User: The target is an SMI1/KNR4 family protein from Tenacibaculum, possibly one domain of it.
Target sequence: MEWKFKKNSLDNSQIKLIEQELSVKLPIEFVALIKQNNGARPSKNSYDLKNEKGKFFDSLIDYSFEEKNNVVAVYKRLKTDSVNKMIPFGEDGFGNYICFNYVNEENPNVVFYDHEINEVIEMTNSFNEFLDLLY
Starting nanobody: QVQLVESGGGLVRTGGSLRLSCAASGSISKYYITKWYRQAPGLQREWIATINSLGRSDYASSVEGRFTGSRENEETVYLYLNNLEPEDTAVYYCEVTDLKTVKTYWGQGTQVTVSS

Backbone model:
Amino acid sequence: MEWKFKKNSLDNSQIKLIEQELSVKLPIEFVALIKQNNGARPSKNSYDLKNEKGKFFDSLIDYSFEEKNNVVAVYKRLKTDSVNKMIPFGEDGFGNYICFNYVNEENPNVVFYDHEINEVIEMTNSFNEFLDLLY
Amino acid sequence: QVQLVESGGGLVRTGGSLRLSCAASGSISKYYITKWYRQAPGLQREWIATINSLGRSDYASSVEGRFTGSRENEETVYLYLNNLEPEDTAVYYCEVTDLKTVKTYWGQGTQVTVSS
């Protein structure tokens, strides 16, 4: 997997502050990726969901606060429409988000949030399993 | 430059209440975490509360249930001190960490004195 168009890099102190801000523990594999690839686009950018094939994954969400559409800004929008704590980490460029879904656990599963119909669709049990969906 | 101004301290009787404020101004981003500390004479500085930019608060066991933190707006965080006791007498400090710049700032402190 190649990652392009990364935003500002992150260090461990920034990750700890982000976890304090969001009140979650981020997956270790995700932290390892975004330290050097924050906000980047993957070379494998297609996935299947339910009966829909070839859905587009645009980019990781910005965790450095460089962009207006950063993790906290997106989270605020999802939290007003959601019951569960969902931490966005990816976007499709059409207003939908791929999120860590925290059900009172440190190990979140991965879900797709459909903005237009306010639905949450389960995808995988981990971040690495999500990355394995990309082709 | 960022300036922090704490206010709301004073003299109060046992069982009384105070509202402390921590006002941040200058080049601070709207994404910052506020922590409250206190230091009684001759003692080490003690963490008492954390308020994040989303309004979540965490408290030390010594003040939980009596103190409440809230974010009023992008510039101001409050700490409500209820059911005050003489052992709450201390200088209260706010610490602000800007999540965008990763810089930490401290206020000058505000004195709280609780008489028996």
């Amino acid at each position: 997997m190649e990652w392009k168009f990364k935003k500002n890099s992150l260090d461990n102190s920034q990750i700890k502050l982000i976890e304090q801000e969001l009140s979650v523990k981020l997956p270790i594999e995700f932290v390892a990726l975004i330290k050097q690839n924050n906000g980047a686009r993957p070379s494998k950018n297609s996935y299947d969901l339910k009966n829909e094939k070839g859905k587009f994954f645009d980019s990781l969400i910005d965790y450095s606060f460089e962009e207006k559409n950063n993790v906290v800004a997106v989270y605020k929008r999802l939290k007003t429409d959601s019951v569960n704590k969902m931490i966005p980490f990816g976007e499709d460029g059409f207003g939908n988000y791929i999120c860590f879904n925290y059900v009172n656990e440190e190990n979140p599963n991965v879900v797709f949030y459909d903005h237009e119909i306010n639905e949450v669709i389960e995808m995988t049990n981990s971040f690495n399993e999500f990355l394995d969906l990309l082709y | 430059q960022v300036q922090l101004v704490e206010s709301g301290g004073g003299l109060v009787r046992t069982g009384g209440s105070l509202r402390l404020s921590c006002a941040a101004s200058g080049s601070i981003s709207k994404y910052y975490i506020t922590k409250w500390y206190r230091q009684a004479p001759g003692l080490q500085r003690e963490w008492i509360a954390t308020i994040n930019s989303l309004g979540r608060s965490d408290y030390a066991s010594s003040v939980e249930g009596r103190f409440t933190g809230s974010r009023e707006n992008e510039e101001t965080v409050y700490l409500y001190l209820n059911n005050l006791e003489p052992e709450d007498t201390a200088v209260y400090y706010c610490e602000v960490t800007d999540l965008k710049t990763v810089k930490t700032y401290w206020g000058q402190g505000t004195q709280v004195t609780v008489s028996s």
Where is the site?

Model: It spans target helices bearing Leu17, Gln20, Glu21, Val72 and Tyr75, and loops bearing Ser23, Phe65 and Asn70. Numbering is sequential along each chain, not an antibody scheme. All structures and binding changes here are computed, not measured.

User: With the starting nanobody as the reference, what about Asn52 to Gly plus Leu99 to Met?

Model: Predicted affinity holds steady, so the reference stays. In CDR3, Met99 keeps leucine's contacts with target Leu17, Glu21 and Phe65. In CDR2, Gly52 loses a hydrogen bond to target Glu21, but binder Leu54's backbone gains one, perhaps compensating.

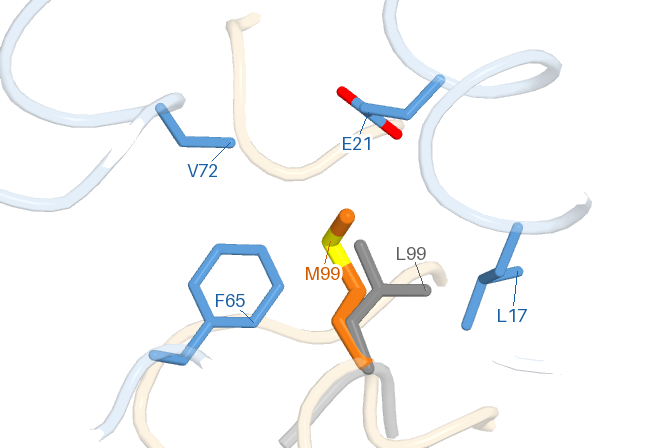
Leu99 to Met, with the old side chain gray, the new orange, and target Leu17, Glu21, Phe65 and Val72 blue. These views use one predicted model apiece and draw its polar contacts as dashes; the description keeps to bonds found in a majority of the models.

User: Asn52 to Arg?

Model: Predicted affinity falls sharply. Asparagine hydrogen-bonds to target Glu21's backbone, whereas this variant cannot be placed reliably, leaving the cause unclear.

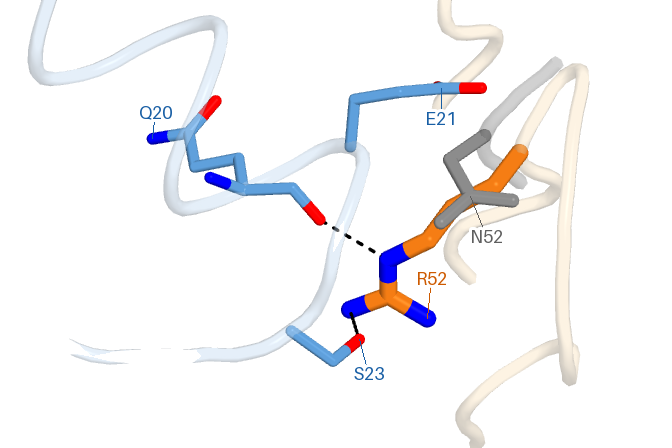
Asn52 to Arg, beside target Gln20, Glu21 and Ser23.

User: Tyr31 to Gly with Val102 to Tyr?

Model: There is a large fall in predicted affinity. Tyr31 in CDR1 lies against target Phe65, Asn70 and Val72, and Val102 in CDR3 meets target Gln14. Losing the Tyr31 ring could be costly, but the new arrangement is uncertain and neither swap is isolated.

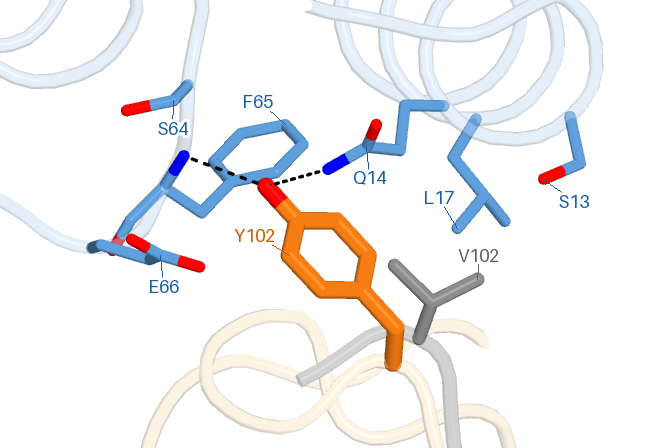
Val102 to Tyr, near target Ser13, Gln14, Leu17 and Phe65.

User: Leu99 to Phe?

Model: Predicted affinity falls steeply. No dependable structure emerges, but the space among target Leu17, Glu21 and Phe65 may accept leucine or flexible methionine more readily than a rigid ring.

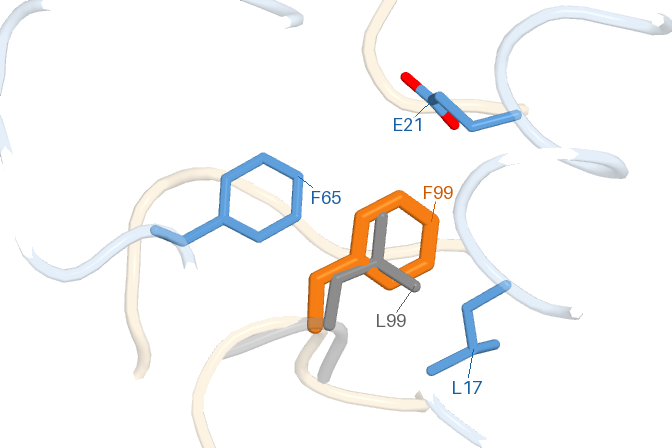
Leu99 to Phe, with target Leu17, Glu21 and Phe65.

User: Ile33 to Val?

Model: Predicted affinity is essentially unchanged, and isoleucine stays. This CDR1 residue touches target Gln20 and Glu21, while the shorter valine only grazes Glu21, suggesting that packing contributes little.

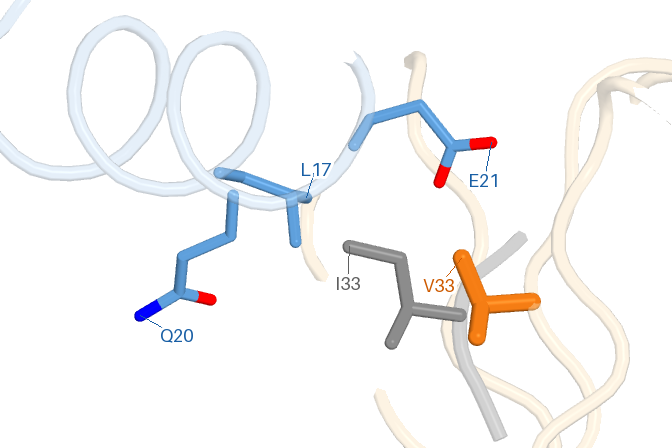
Ile33 to Val, near target Leu17, Gln20 and Glu21.

User: Arg56 to Tyr and Leu99 to Val?

Model: Together they lower predicted affinity. In CDR2, Tyr56 trades arginine's hydrogen bond to target Ser23 for one to target Tyr75. Val99 still touches target Leu17 and Phe65 but no longer reaches Glu21. Either swap could be responsible.

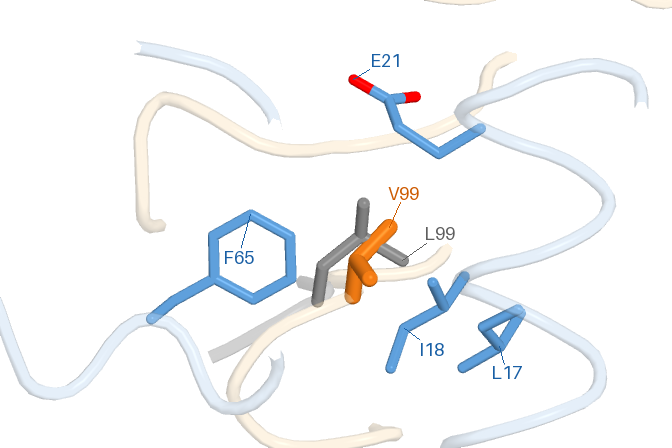
Leu99 to Val, with target Leu17, Ile18, Glu21 and Phe65.

User: Thr50 to Leu?

Model: Predicted affinity rises, making this the reference. Threonine at this CDR2 position has no lasting target contact, while leucine reaches target Gln20, plausibly burying more surface. Binder Asn52 also gains a hydrogen bond to target Ser23, as binder Tyr31 loses one to target Asn70.

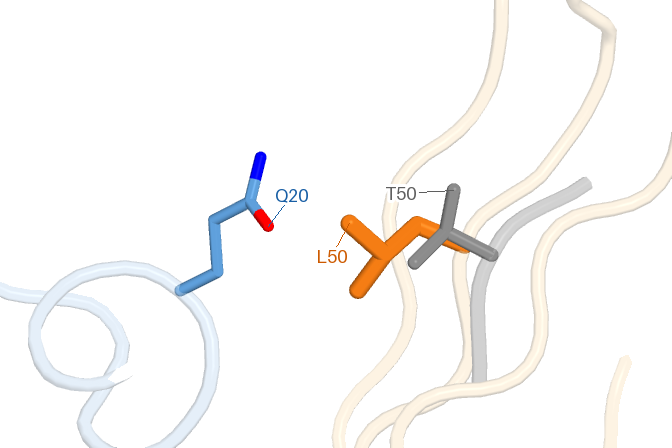
Thr50 to Leu, beside target Gln20.

User: Lys100 to Arg?

Model: This round leaves predicted affinity level, so the swap is not kept. Both side chains are positive and rest on target Phe65 from CDR3. Arginine also touches target Glu66, to no evident benefit.

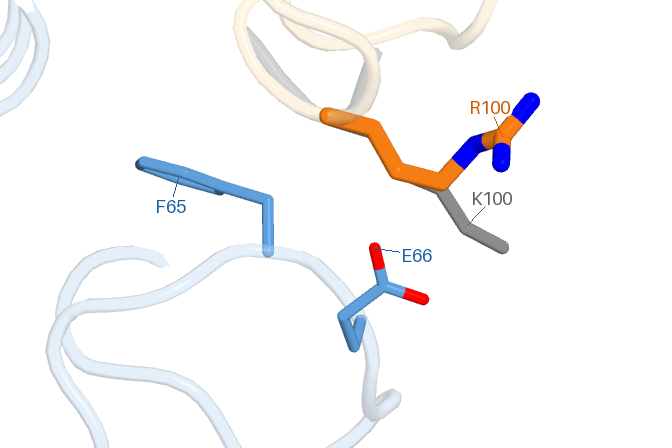
Lys100 to Arg, beside target Phe65 and Glu66.

User: Ser53 to Arg plus Thr97 to Leu?

Model: Predicted affinity falls a long way. Ser53 in CDR2 hydrogen-bonds to target Glu21 through both backbone and side chain, and Thr97 in CDR3 touches target Leu17. Larger residues may crowd these spots, though the variant's placement is too uncertain to tell.

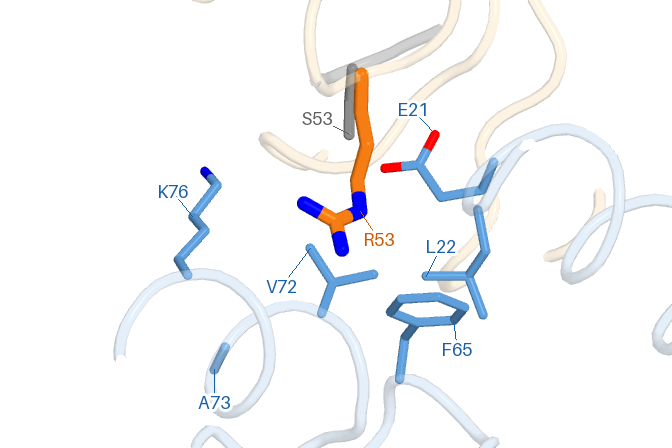
Ser53 to Arg, overlaid on the earlier design's pose, near target Glu21, Leu22, Val72 and Lys76.

User: Ser57 to Ala with Lys100 to Arg?

Model: The pair raises predicted affinity, and both enter the reference. Arg100 again adds target Glu66 to its Phe65 contact. Since that swap alone makes no difference, Ala57 in CDR2 seems to matter, by itself or with Arg100. The contacts do not explain why, as neither serine nor alanine steadily touches the target.

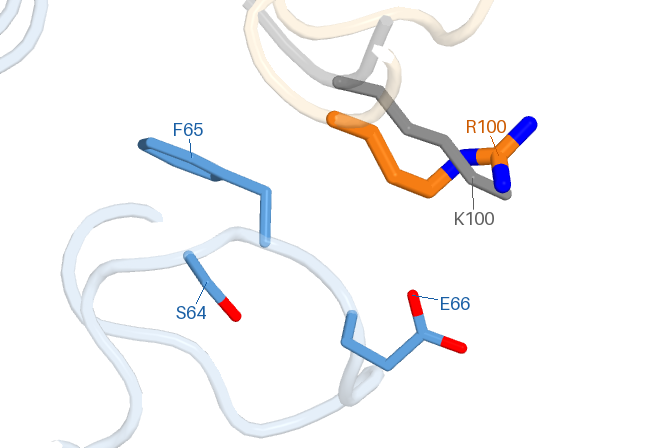
Lys100 to Arg, with target Ser64, Phe65 and Glu66.

User: What about Asn52 to Arg on this reference?

Model: Now predicted affinity rises, and Arg52 is carried forward. Like asparagine, it hydrogen-bonds to target Ser23 and the backbone of Gln20 and Glu21. The gain may come from new hydrogen bonds elsewhere: binder Tyr31 to target Asn70, and the backbones of binder Leu54 and Leu99 to target Glu21 and Gln14, respectively. Meanwhile, binder Ile33 loses contact with target Leu17, and binder Arg56 loses a salt bridge to target Glu105.

The same swap is strongly disfavored in the starting design, so its effect appears to depend on one or more of binder Leu50, Ala57 and Arg100.

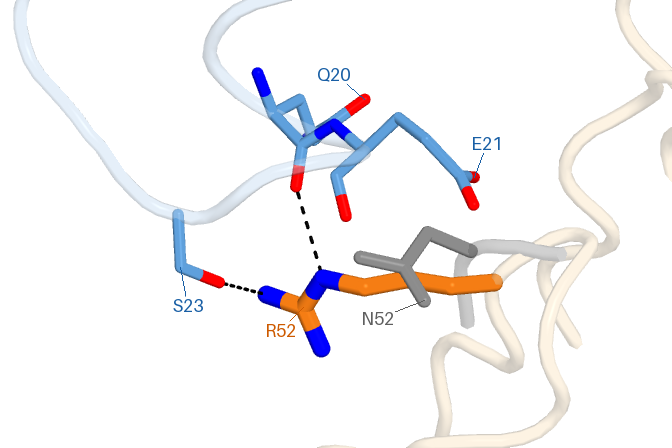
Asn52 to Arg, with target Gln20, Glu21 and Ser23.

User: Lys30 to Glu and Arg56 to Lys?

Model: Predicted affinity rises, and both join the reference. Arg56 sits near target Lys79 and Lys85, which share its positive charge, whereas Lys56 makes no persistent contact and may ease that repulsion. Position 30 in CDR1 has no stable contact either way, but its charge reversal could contribute too.

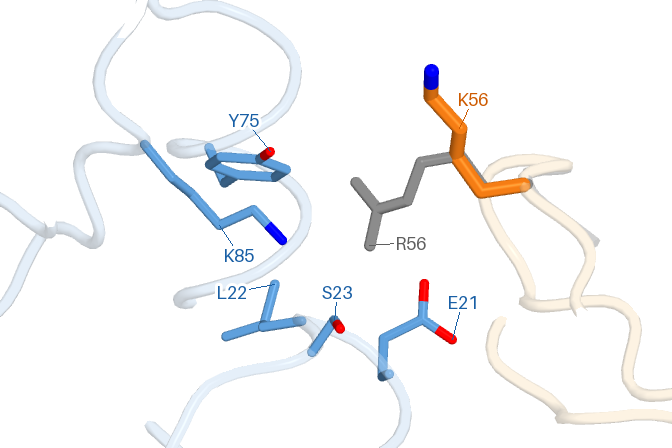
Arg56 to Lys, near target Ser23, Tyr75 and Lys85.

User: Leu50 to Phe with Arg52 to Tyr?

Model: A steep fall in predicted affinity follows. Leu50 rests on target Gln20, and Arg52 bonds to the target backbone there and at Glu21. Two rings may fit poorly so close together, but no trustworthy structure confirms this.

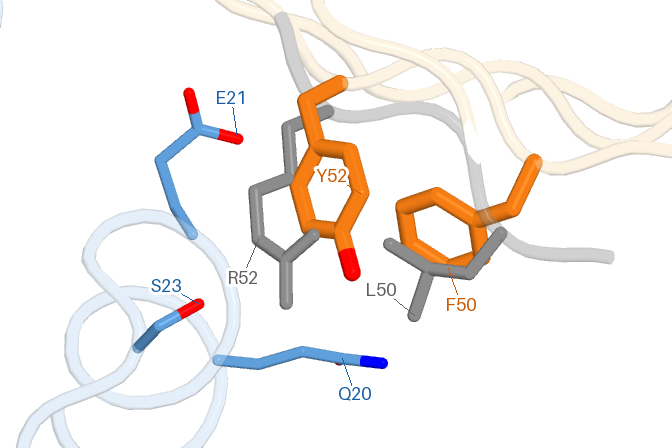
Arg52 to Tyr and Leu50 to Phe, near target Gln20, Glu21 and Ser23.

User: Arg52 to Gln plus Leu54 to Met?

Model: Predicted affinity falls greatly. Gln52 keeps the bonds to the target backbone and adds one to target Ser23, which Arg52 lacks in this reference. Met54 retains leucine's packing against target Val72, Tyr75 and Lys76. The contacts do not account for the fall, though losing positive charge near target Glu21 might matter.

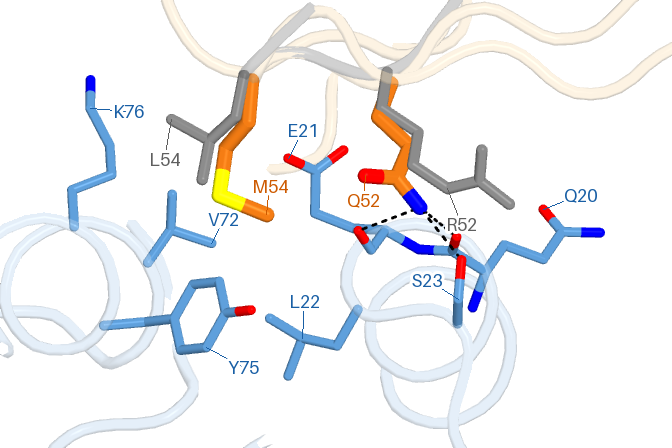
Leu54 to Met and Arg52 to Gln, with target Gln20, Glu21, Val72, Tyr75 and Lys76.

User: Tyr31 to Asp and Leu50 to Thr?

Model: These swaps send predicted affinity far down. The resulting complex is uncertain, but aspartate lacks the ring that covers target Phe65, Asn70 and Val72, and threonine probably gives up the contact with target Gln20. Both could contribute.

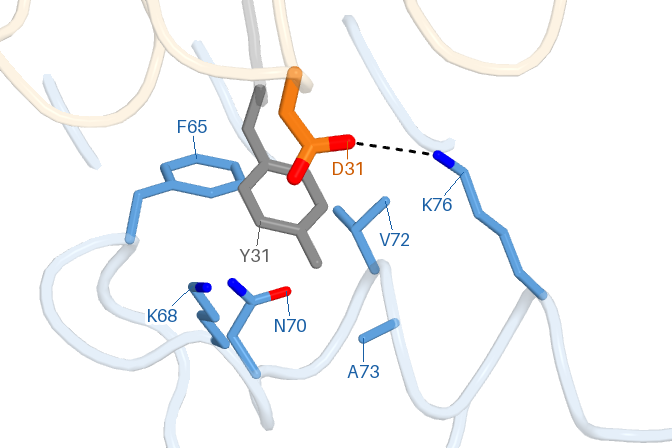
Tyr31 to Asp, near target Phe65, Lys68, Asn70 and Val72.

User: Leu54 to His?

Model: Predicted affinity falls. Histidine adds a hydrogen bond to target Glu21's backbone and still touches target Tyr75 and Lys76, but loses Val72. Nonpolar packing seems more valuable here than another polar bond.

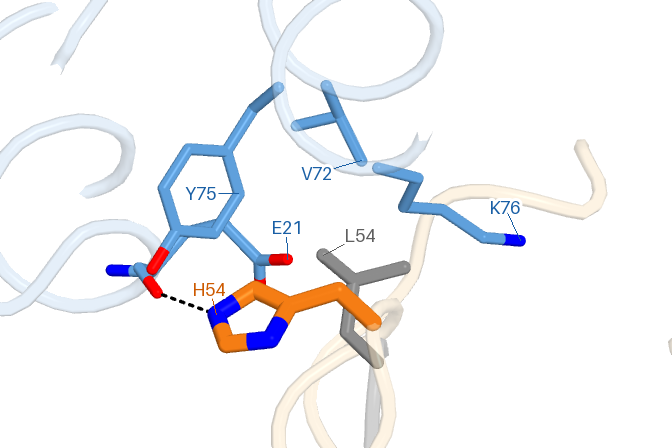
Leu54 to His, with target Glu21, Val72, Tyr75 and Lys76.

User: Which design is best overall?

Model: The current reference, whose predicted affinity is far above the start and whose interface is modelled with confidence. It carries Lys30 to Glu, Thr50 to Leu, Asn52 to Arg, Arg56 to Lys, Ser57 to Ala and Lys100 to Arg.
Final sequence: QVQLVESGGGLVRTGGSLRLSCAASGSISEYYITKWYRQAPGLQREWIALIRSLGKADYASSVEGRFTGSRENEETVYLYLNNLEPEDTAVYYCEVTDLRTVKTYWGQGTQVTVSS

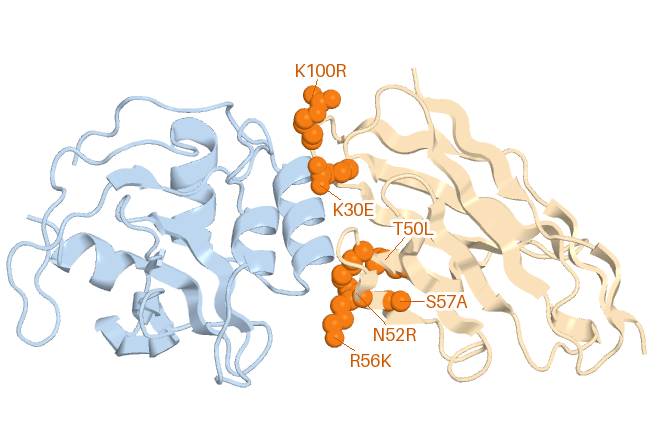
The final complex, with the target pale blue, the binder pale orange and side chains that differ from the start as orange spheres.

User: What does this target want from a binder?

Model: The predictions favor hydrogen bonds around target Glu21, flanked by nonpolar packing. Binder Arg52, a small Ser53 and the backbone at 54 supply those bonds, although Arg52 helps only after other swaps are in place. For packing, they favor aliphatic binder residues: Leu50 against target Gln20, Leu54 against target Val72 and Tyr75, and leucine or perhaps methionine at 99 between target Leu17 and Phe65. An aromatic Tyr31 on the binder covers target Phe65, Asn70 and Val72.

They disfavor phenylalanine at binder position 99 and histidine at 54. Paired swaps argue more tentatively against removing the ring at 31, putting rings at 50 and 52, enlarging 53 and 97, combining Gln52 with Met54, or leaving Arg56 near the target's lysines.